Interviewer: The target is an RCK C-terminal domain-containing protein from Actinomycetota: MADDGDDAHRELRRVVDRLRSMPLTRLGLHAVAARVLAQDLADRGADLAGHQRYVVPDVGDAAVGDQVAVTGRDLLVLTGPGDTQWLAGRLRDFRLDL

The starting design is a 90-residue minibinder: MEDMSEEELEKFLEYLPKFQARFLVLAYKSAIRYARREFGFSDEEIEEFKKEQKKVVKEAFKKFLKKIKEESGIDLEEESIKELEKLLEE

Co-folded model of the target and the binder:
């Protein structure tokens, strides 16, 4: 199965593209959940990297897709190809609720 | 931080403002994207909006750096503001 890392990358791209493409009023309906997602990704990345956790700042609804993109890409680098199933599942669950 | 050496702690505190600056720059870029796409800002309107949003981002970052100074005693403001300004011009 050549899909595990590809699945997480694909789900991240799908979530980010959806959040970046939404009209701002619709994005506002999902912004809290998107910030929770970004924080979850940042927390797992910090734990894997051995750093203290940081609060992902609330900088307005418009940025939530980019915040998910940055935290997710950082996490993908840290996990490597062998352990992305949690990330792919977390992203898919979020995407299916959009 | 009981297992972290003084050198590791110092490197961590050098990284912290860079993480926050990244997110503030993303907020800036996202606001510009929505101004064009949803509100149809002209090029002139975009340039004026950029000036205002840079001020907002700088003020938010200064508040963050003040908290770091209050909690750690370490003043990172001069270097961090220069880095933020560089990122905003990219």
């Amino acid at each position: 199965m050549a899909d595990d890392g590809d699945d997480a990358h694909r789900e991240l791209r799908r979530v980010v593209d959806r959040l970046r493409s939404m009209p701002l009023t619709r994005l506002g309906l999902h912004a809290v959940a998107a910030r929770v997602l970004a924080q979850d990704l940042a927390d797992r990345g910090a734990d894997l990297a051995g750093h203290q956790r940081y609060v992902v700042p609330d900088v307005g609804d418009a940025a939530v897709g980019d915040q998910v993109a940055v935290t997710g890409r950082d996490l993908l680098v840290l996990t490597g190809p062998g352990d992305t199933q949690w990330l792919a599942g977390r992203l898919r669950d979020f995407r299916l609720d959009l | 931080m009981e297992d972290m050496s003084e050198e590791e702690l110092e490197k961590f505190l050098e990284y912290l403002p860079k993480f926050q600056a990244r997110f503030l720059v993303l907020a800036y870029k996202s606001a510009i994207r929505y101004a064009r796409r949803e509100f149809g800002f002209s090029d002139e309107e975009i340039e004026e909006f950029k000036k205002e949003q840079k001020k907002v981002v700088k003020e938010a970052f200064k508040k963050f750096l003040k908290k770091i100074k209050e909690e750690s005693g370490i003043d990172l403001e001069e270097e961090s503001i220069k880095e933020l300004e560089k990122l905003l011009e990219e």

How does it sit?

Designer: Its first helix lies across the target. At one end, binder Met1 and Phe12 touch target Gln52, while binder Leu16 and Phe19 meet target Tyr54. In the middle, binder Phe23 nestles among target Val56, Pro57, Gln67, Val70 and Thr71, and binder Arg22 and Arg33 form salt bridges with target Asp74 and Asp66, respectively. At the far end, binder Tyr34, Arg37 and Glu38 hydrogen-bond to the target's backbone. All structures and outcomes here are predicted, not measured.

Interviewer: What happens in the first trial, L26K?

Designer: Predicted binding is reduced. Binder Leu26 rests against target Asp66 and Val70, and with lysine the binder cannot be placed reliably. A charge may be unwelcome beside the valine, even with an aspartate nearby.

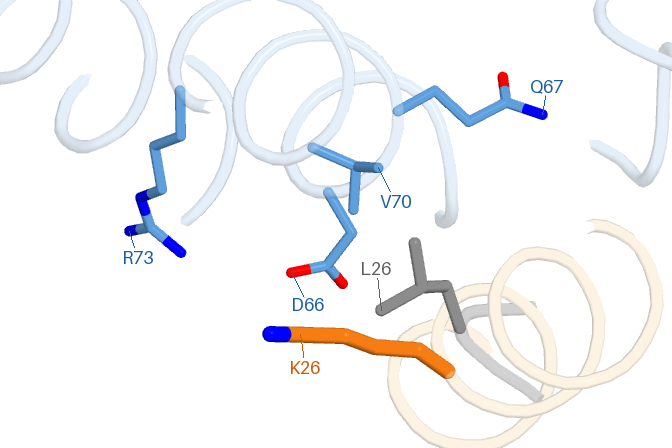
L26K near target Asp66, Gln67, Val70 and Arg73, with the old side chain gray, the new one orange and target residues blue. These views use one predicted model apiece and draw its polar contacts as dashes; only those that persist from model to model count as bonds in the text.

Interviewer: What about M1T+F23L+A27F?

Designer: It ranks far lower, with no dependable binding position. The mutations shrink binder Met1 and the central Phe23, and put a ring where binder Ala27 meets target Val59. Crowding is plausible, but this trial cannot separate their effects.

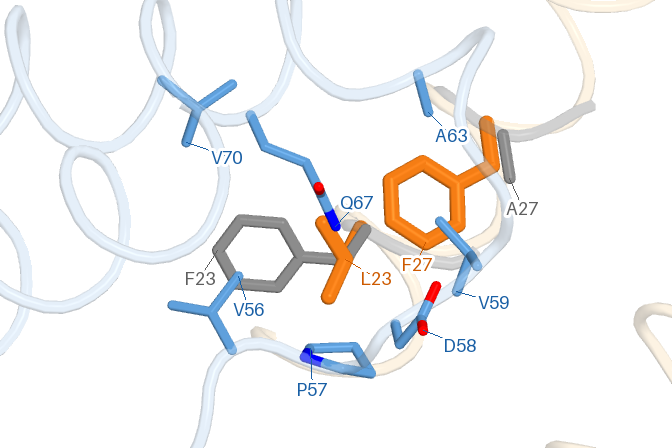
F23L and A27F laid onto the earlier design's pose, near target Val56, Pro57, Val59 and Gln67.

Interviewer: And L16Y+F23Y+Y34L?

Designer: It comes out behind in the prediction, and its placement is uncertain. Binder positions 16 and 23 gain hydroxyls at packing sites, while leucine's side chain cannot replace binder Tyr34's hydrogen bond to the backbone of target Met22. Any of these could matter.

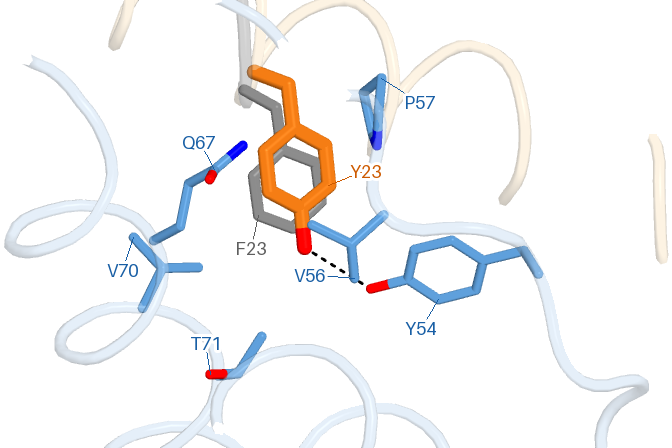
F23Y among target Val56, Pro57, Gln67, Val70 and Thr71.

Interviewer: What does F12E do?

Designer: Predicted binding is greatly improved. Where phenylalanine simply leans on target Gln52, binder Glu12 hydrogen-bonds to target His51, Tyr54 and the backbone of Gln52. Binder Lys11 also gains a bond to the backbone of target Gly50, and binder Phe19 reaches target Val55, though binder Tyr34 leaves target Leu27. This loop offers hydrogen-bond donors, which probably suit a carboxylate better than a nonpolar ring. F12E joins the baseline, the best design so far.

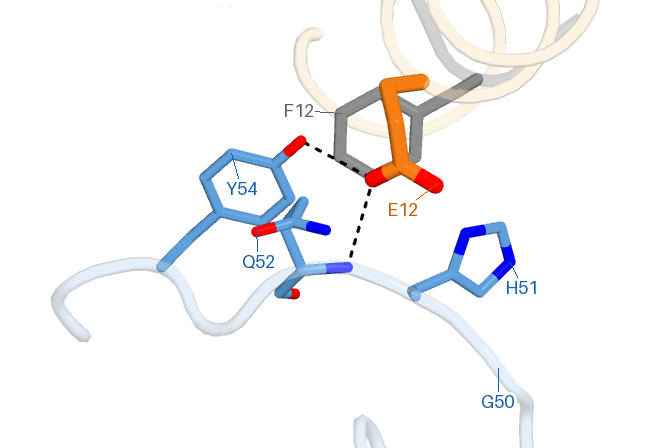
F12E beside target Gly50, His51, Gln52 and Tyr54.

Interviewer: How does S30A+Y34V+R37Y compare with that baseline?

Designer: It is predicted to destabilize the complex severely, leaving no clear arrangement. Binder Ser30 sits against target Ala62 and Ala63, while binder Tyr34 and Arg37 bond to the target's backbone around Arg20 and Met22. Disrupting those bonds is a likely cost, though no mutation is isolated.

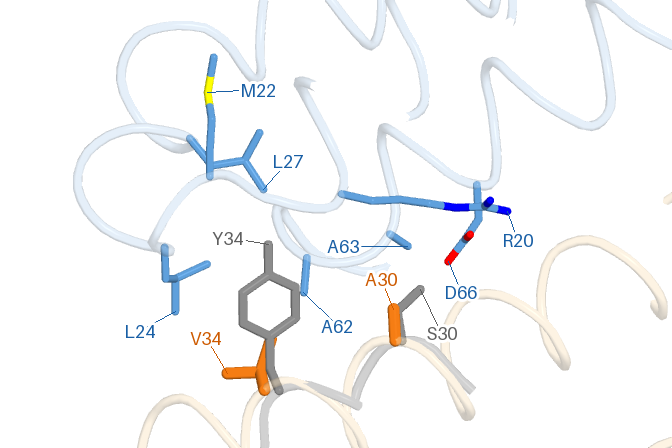
Y34V and S30A near target Met22, Leu24, Ala62 and Ala63.

Interviewer: What about F23L alone?

Designer: It ranks far lower. Binder Phe23 spans target Val56, Pro57, Gln67 and Thr71, and the leucine variant finds no convincing fit. With these binder neighbors, the smaller side chain may fill the site poorly.

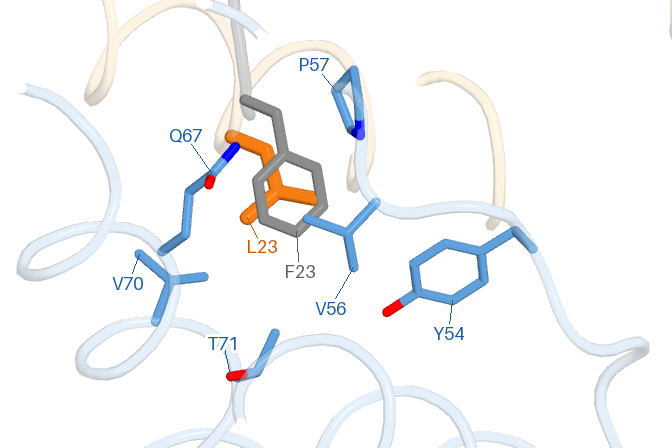
F23L among target Val56, Pro57, Gln67 and Thr71.

Interviewer: And Y15W?

Designer: Predicted binding is reduced. Tryptophan touches target His51 and Tyr54 just as binder Tyr15 does, but binder Phe19 loses target Val55. The larger ring may disturb the adjacent packing.

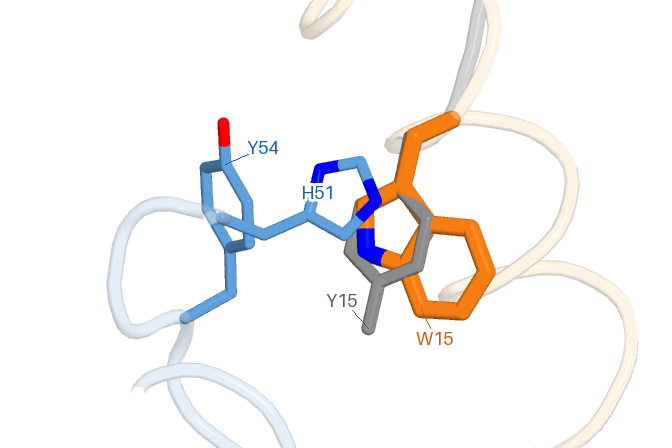
Y15W beside target His51 and Tyr54.

Interviewer: How does Y15L+F23D+S30K fare?

Designer: It comes out far behind in the prediction, without a settled position. The binder loses its rings at 15 and 23, gains a charge facing target Val56 and Pro57, and puts a long lysine by target Ala62 and Ala63. Burying aspartate is usually costly, but all three could contribute.

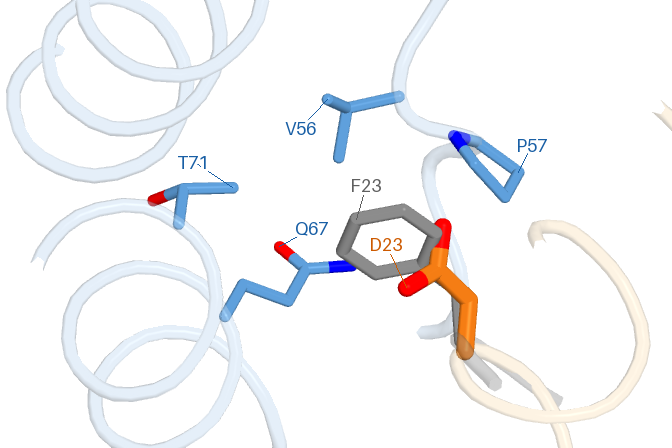
F23D laid onto the earlier design's pose, with target Val56, Pro57, Gln67 and Thr71.

Interviewer: What does R22H do?

Designer: It is predicted to diminish binding. Binder Arg22's salt bridge with target Asp74 gives way to contact with target Val70. Histidine is shorter and mostly neutral, and its packing apparently cannot make up for the charge pair.

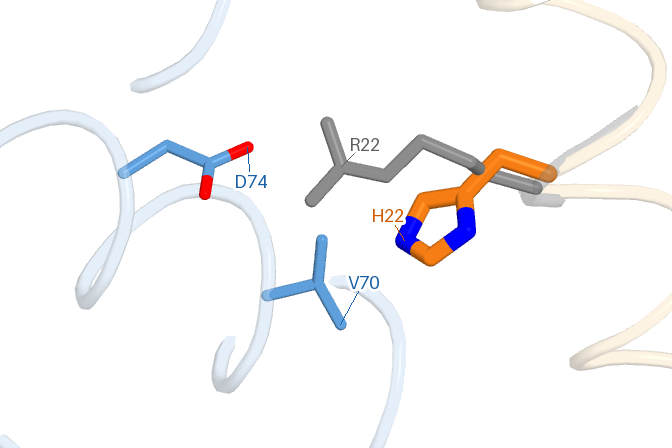
R22H near target Val70 and Asp74.

Interviewer: And Q20R?

Designer: Predicted binding is essentially unchanged, so the baseline keeps Gln20. Either side chain lies against target Pro57, and the new charge finds no partner. Binder Phe19 loses target Val55 here too, so that loss alone may not explain Y15W.

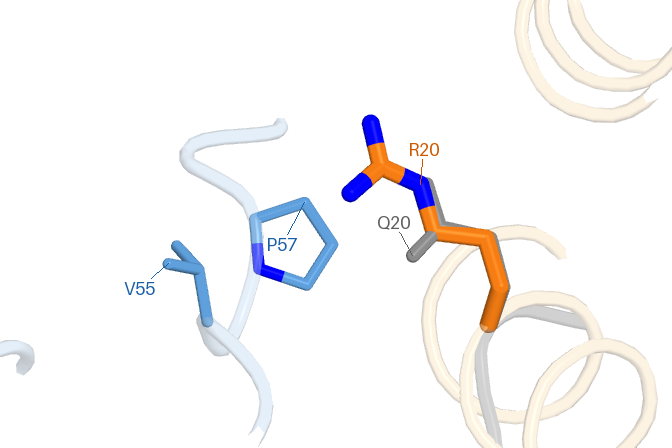
Q20R beside target Val55 and Pro57.

Interviewer: What about E12Q+R37L+E38Y?

Designer: Predicted binding is sharply reduced, and no reliable complex emerges. Binder Glu12 loses its charge beside target His51, while binder Arg37 and Glu38, which bond to the backbone of target Arg20, Met22 and Leu24, are replaced. Both ends of the interface change, so the cause stays open.

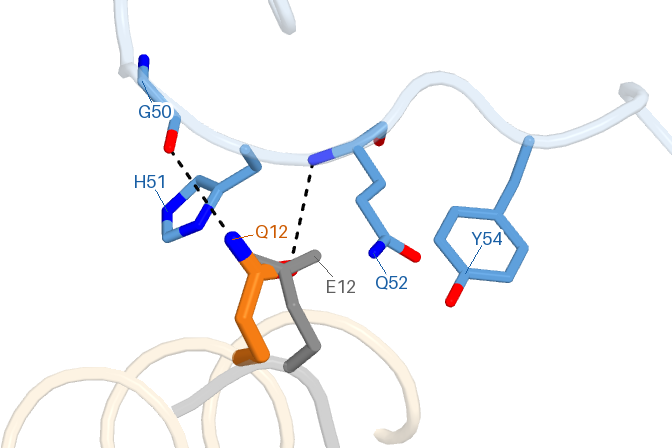
E12Q near target Gly50, His51, Gln52 and Tyr54.

Interviewer: And Y15L+F19M+Y34M?

Designer: It ranks far lower, with its placement unresolved. The binder gives up rings against target His51 and Tyr54, along with its tyrosine's bond to target Met22. Hydrophobicity alone seems insufficient at one or more of these positions.

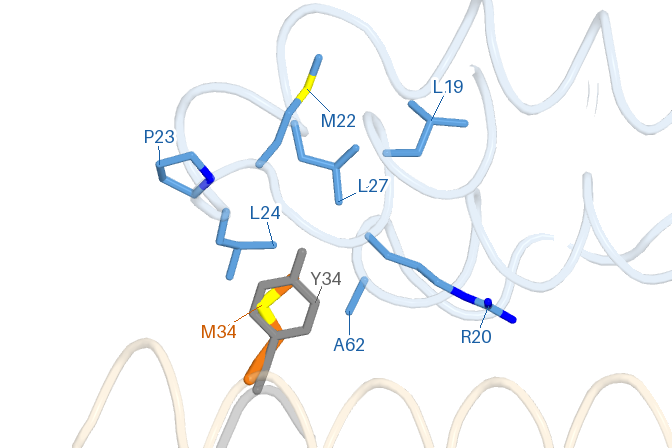
Y34M near target Met22, Pro23, Leu24 and Ala62.

Interviewer: How does E38T compare?

Designer: It is predicted to destabilize the complex. Binder Glu38 lies against target Pro23 and Leu24 and hydrogen-bonds to the latter's backbone. Threonine keeps no consistent contact, probably because it is too short.

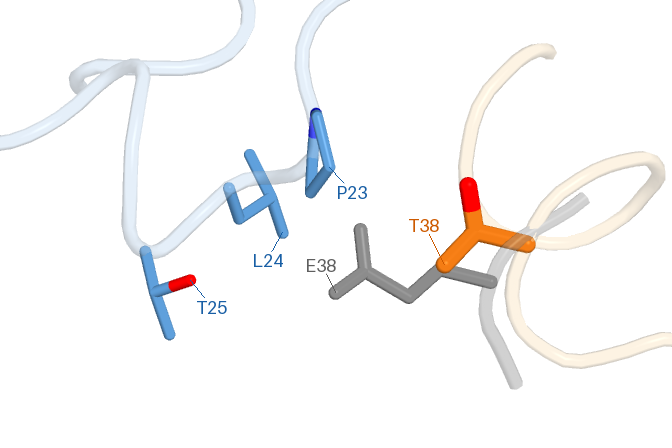
E38T beside target Pro23, Leu24 and Thr25.

Interviewer: What happens with Q20R+F23Y+R33K?

Designer: It ranks lower. All three positions keep their partners. Elsewhere, binder Arg22 gains target Val70, and binder Glu38 loses its bond to target Leu24. Since Q20R alone is about neutral, suspicion falls on the other mutations or the combination, but the contacts offer no clear explanation.

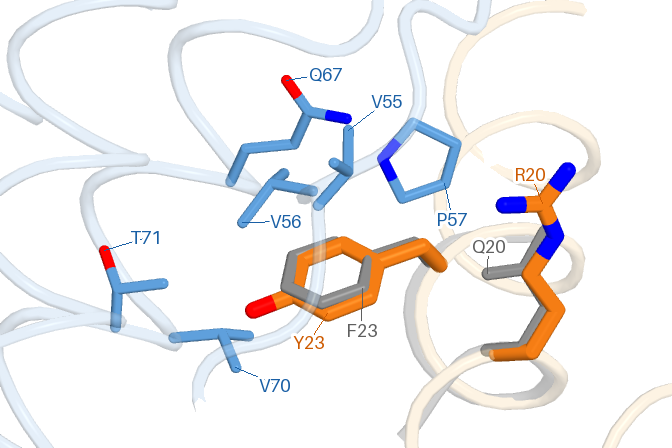
F23Y and Q20R near target Val56, Pro57, Gln67 and Thr71.

Interviewer: And R22K+F23L+L26A?

Designer: It is predicted to boost binding and becomes the baseline. Binder Lys22 keeps the salt bridge to target Asp74 and touches target Val70. Binder Leu23 trades target Thr71 for Val70 and adds a backbone hydrogen bond to target Gln67, while binder Ala26 meets target Asp66 and Gln67. Binder Leu24 now reaches target Pro57, and binder Phe19 swaps target Val56 for Ala42.

Because F23L alone ranks far lower, its effect appears to depend on its neighbors. Shrinking them together may let the helix settle closer, though no single mutation can take the credit.

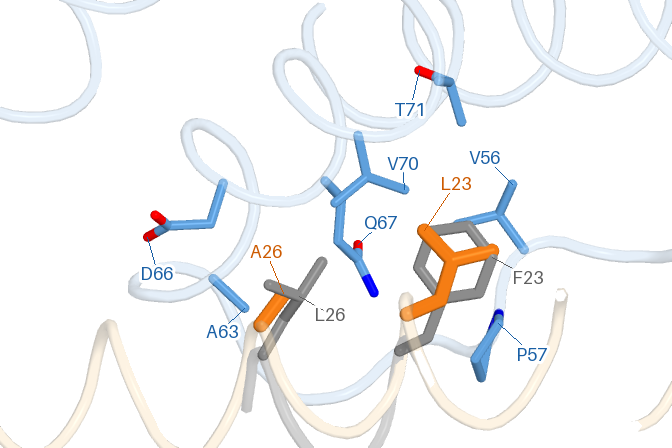
F23L and L26A among target Val56, Pro57, Asp66, Gln67 and Val70.

Interviewer: What about Y15Q+R33K+Y34A?

Designer: It falls far behind in the prediction, with no trustworthy placement. The binder loses rings that meet target His51 and Tyr54 at one end and target Pro23, Leu24 and Ala62 at the other. Lysine could still pair with target Asp66, making the rings likelier causes, but that is an inference.

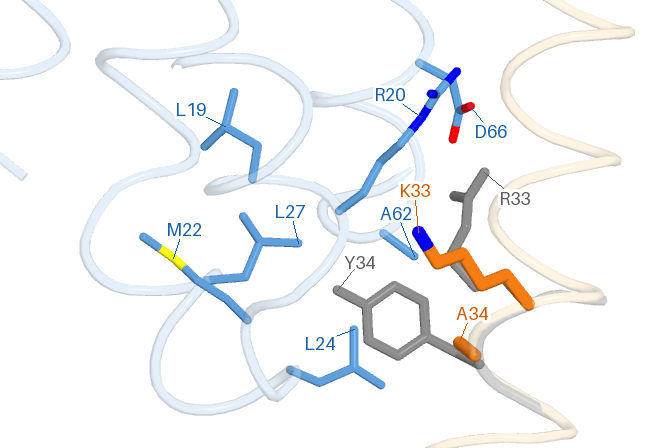
Y34A and R33K laid onto the earlier design's pose, near target Arg20, Met22, Leu24, Ala62 and Asp66.

Interviewer: Which design is best overall?

Designer: The one carrying F12E+R22K+F23L+L26A, which ranks far higher than the start and has a confidently predicted interface: MEDMSEEELEKELEYLPKFQAKLLVAAYKSAIRYARREFGFSDEEIEEFKKEQKKVVKEAFKKFLKKIKEESGIDLEEESIKELEKLLEE

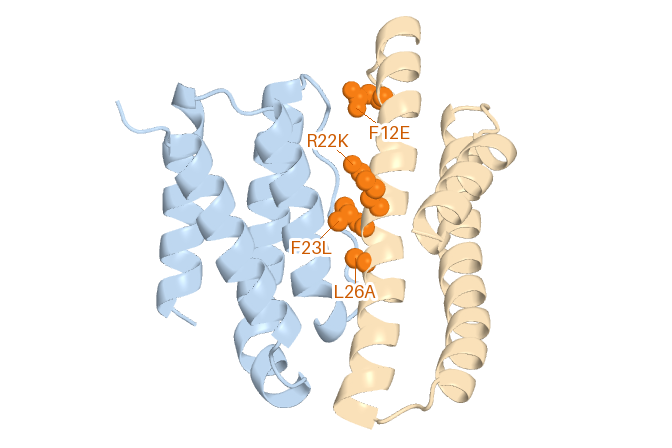
The whole final complex, with the target pale blue, the binder pale orange and side chains that differ from the start as orange spheres.

Interviewer: What does this target want from a binder?

Designer: The predictions favor a helix with hydrogen bonds at both ends and a snug middle. The clearest gain is glutamate at binder position 12, facing the target loop from His51 to Tyr54, with binder Tyr15 and Phe19 packing alongside. At the other end, the favored designs keep binder Tyr34, Arg37 and Glu38, whose long side chains reach the target's backbone, though only Glu38 is tested alone.

In between, they have positive charges at binder positions 22 and 33 for target Asp74 and Asp66, and small residues at 27 and 30. Binder position 23 favors a hydrophobic side chain matched to its neighbors, with leucine coming out ahead only alongside Lys22 and Ala26.

On the binder, the predictions argue against tryptophan at 15, histidine at 22, lysine at 26 and threonine at 38. More tentatively, since the evidence comes from combined mutations, they discourage placing a charge at 23 or replacing Tyr34.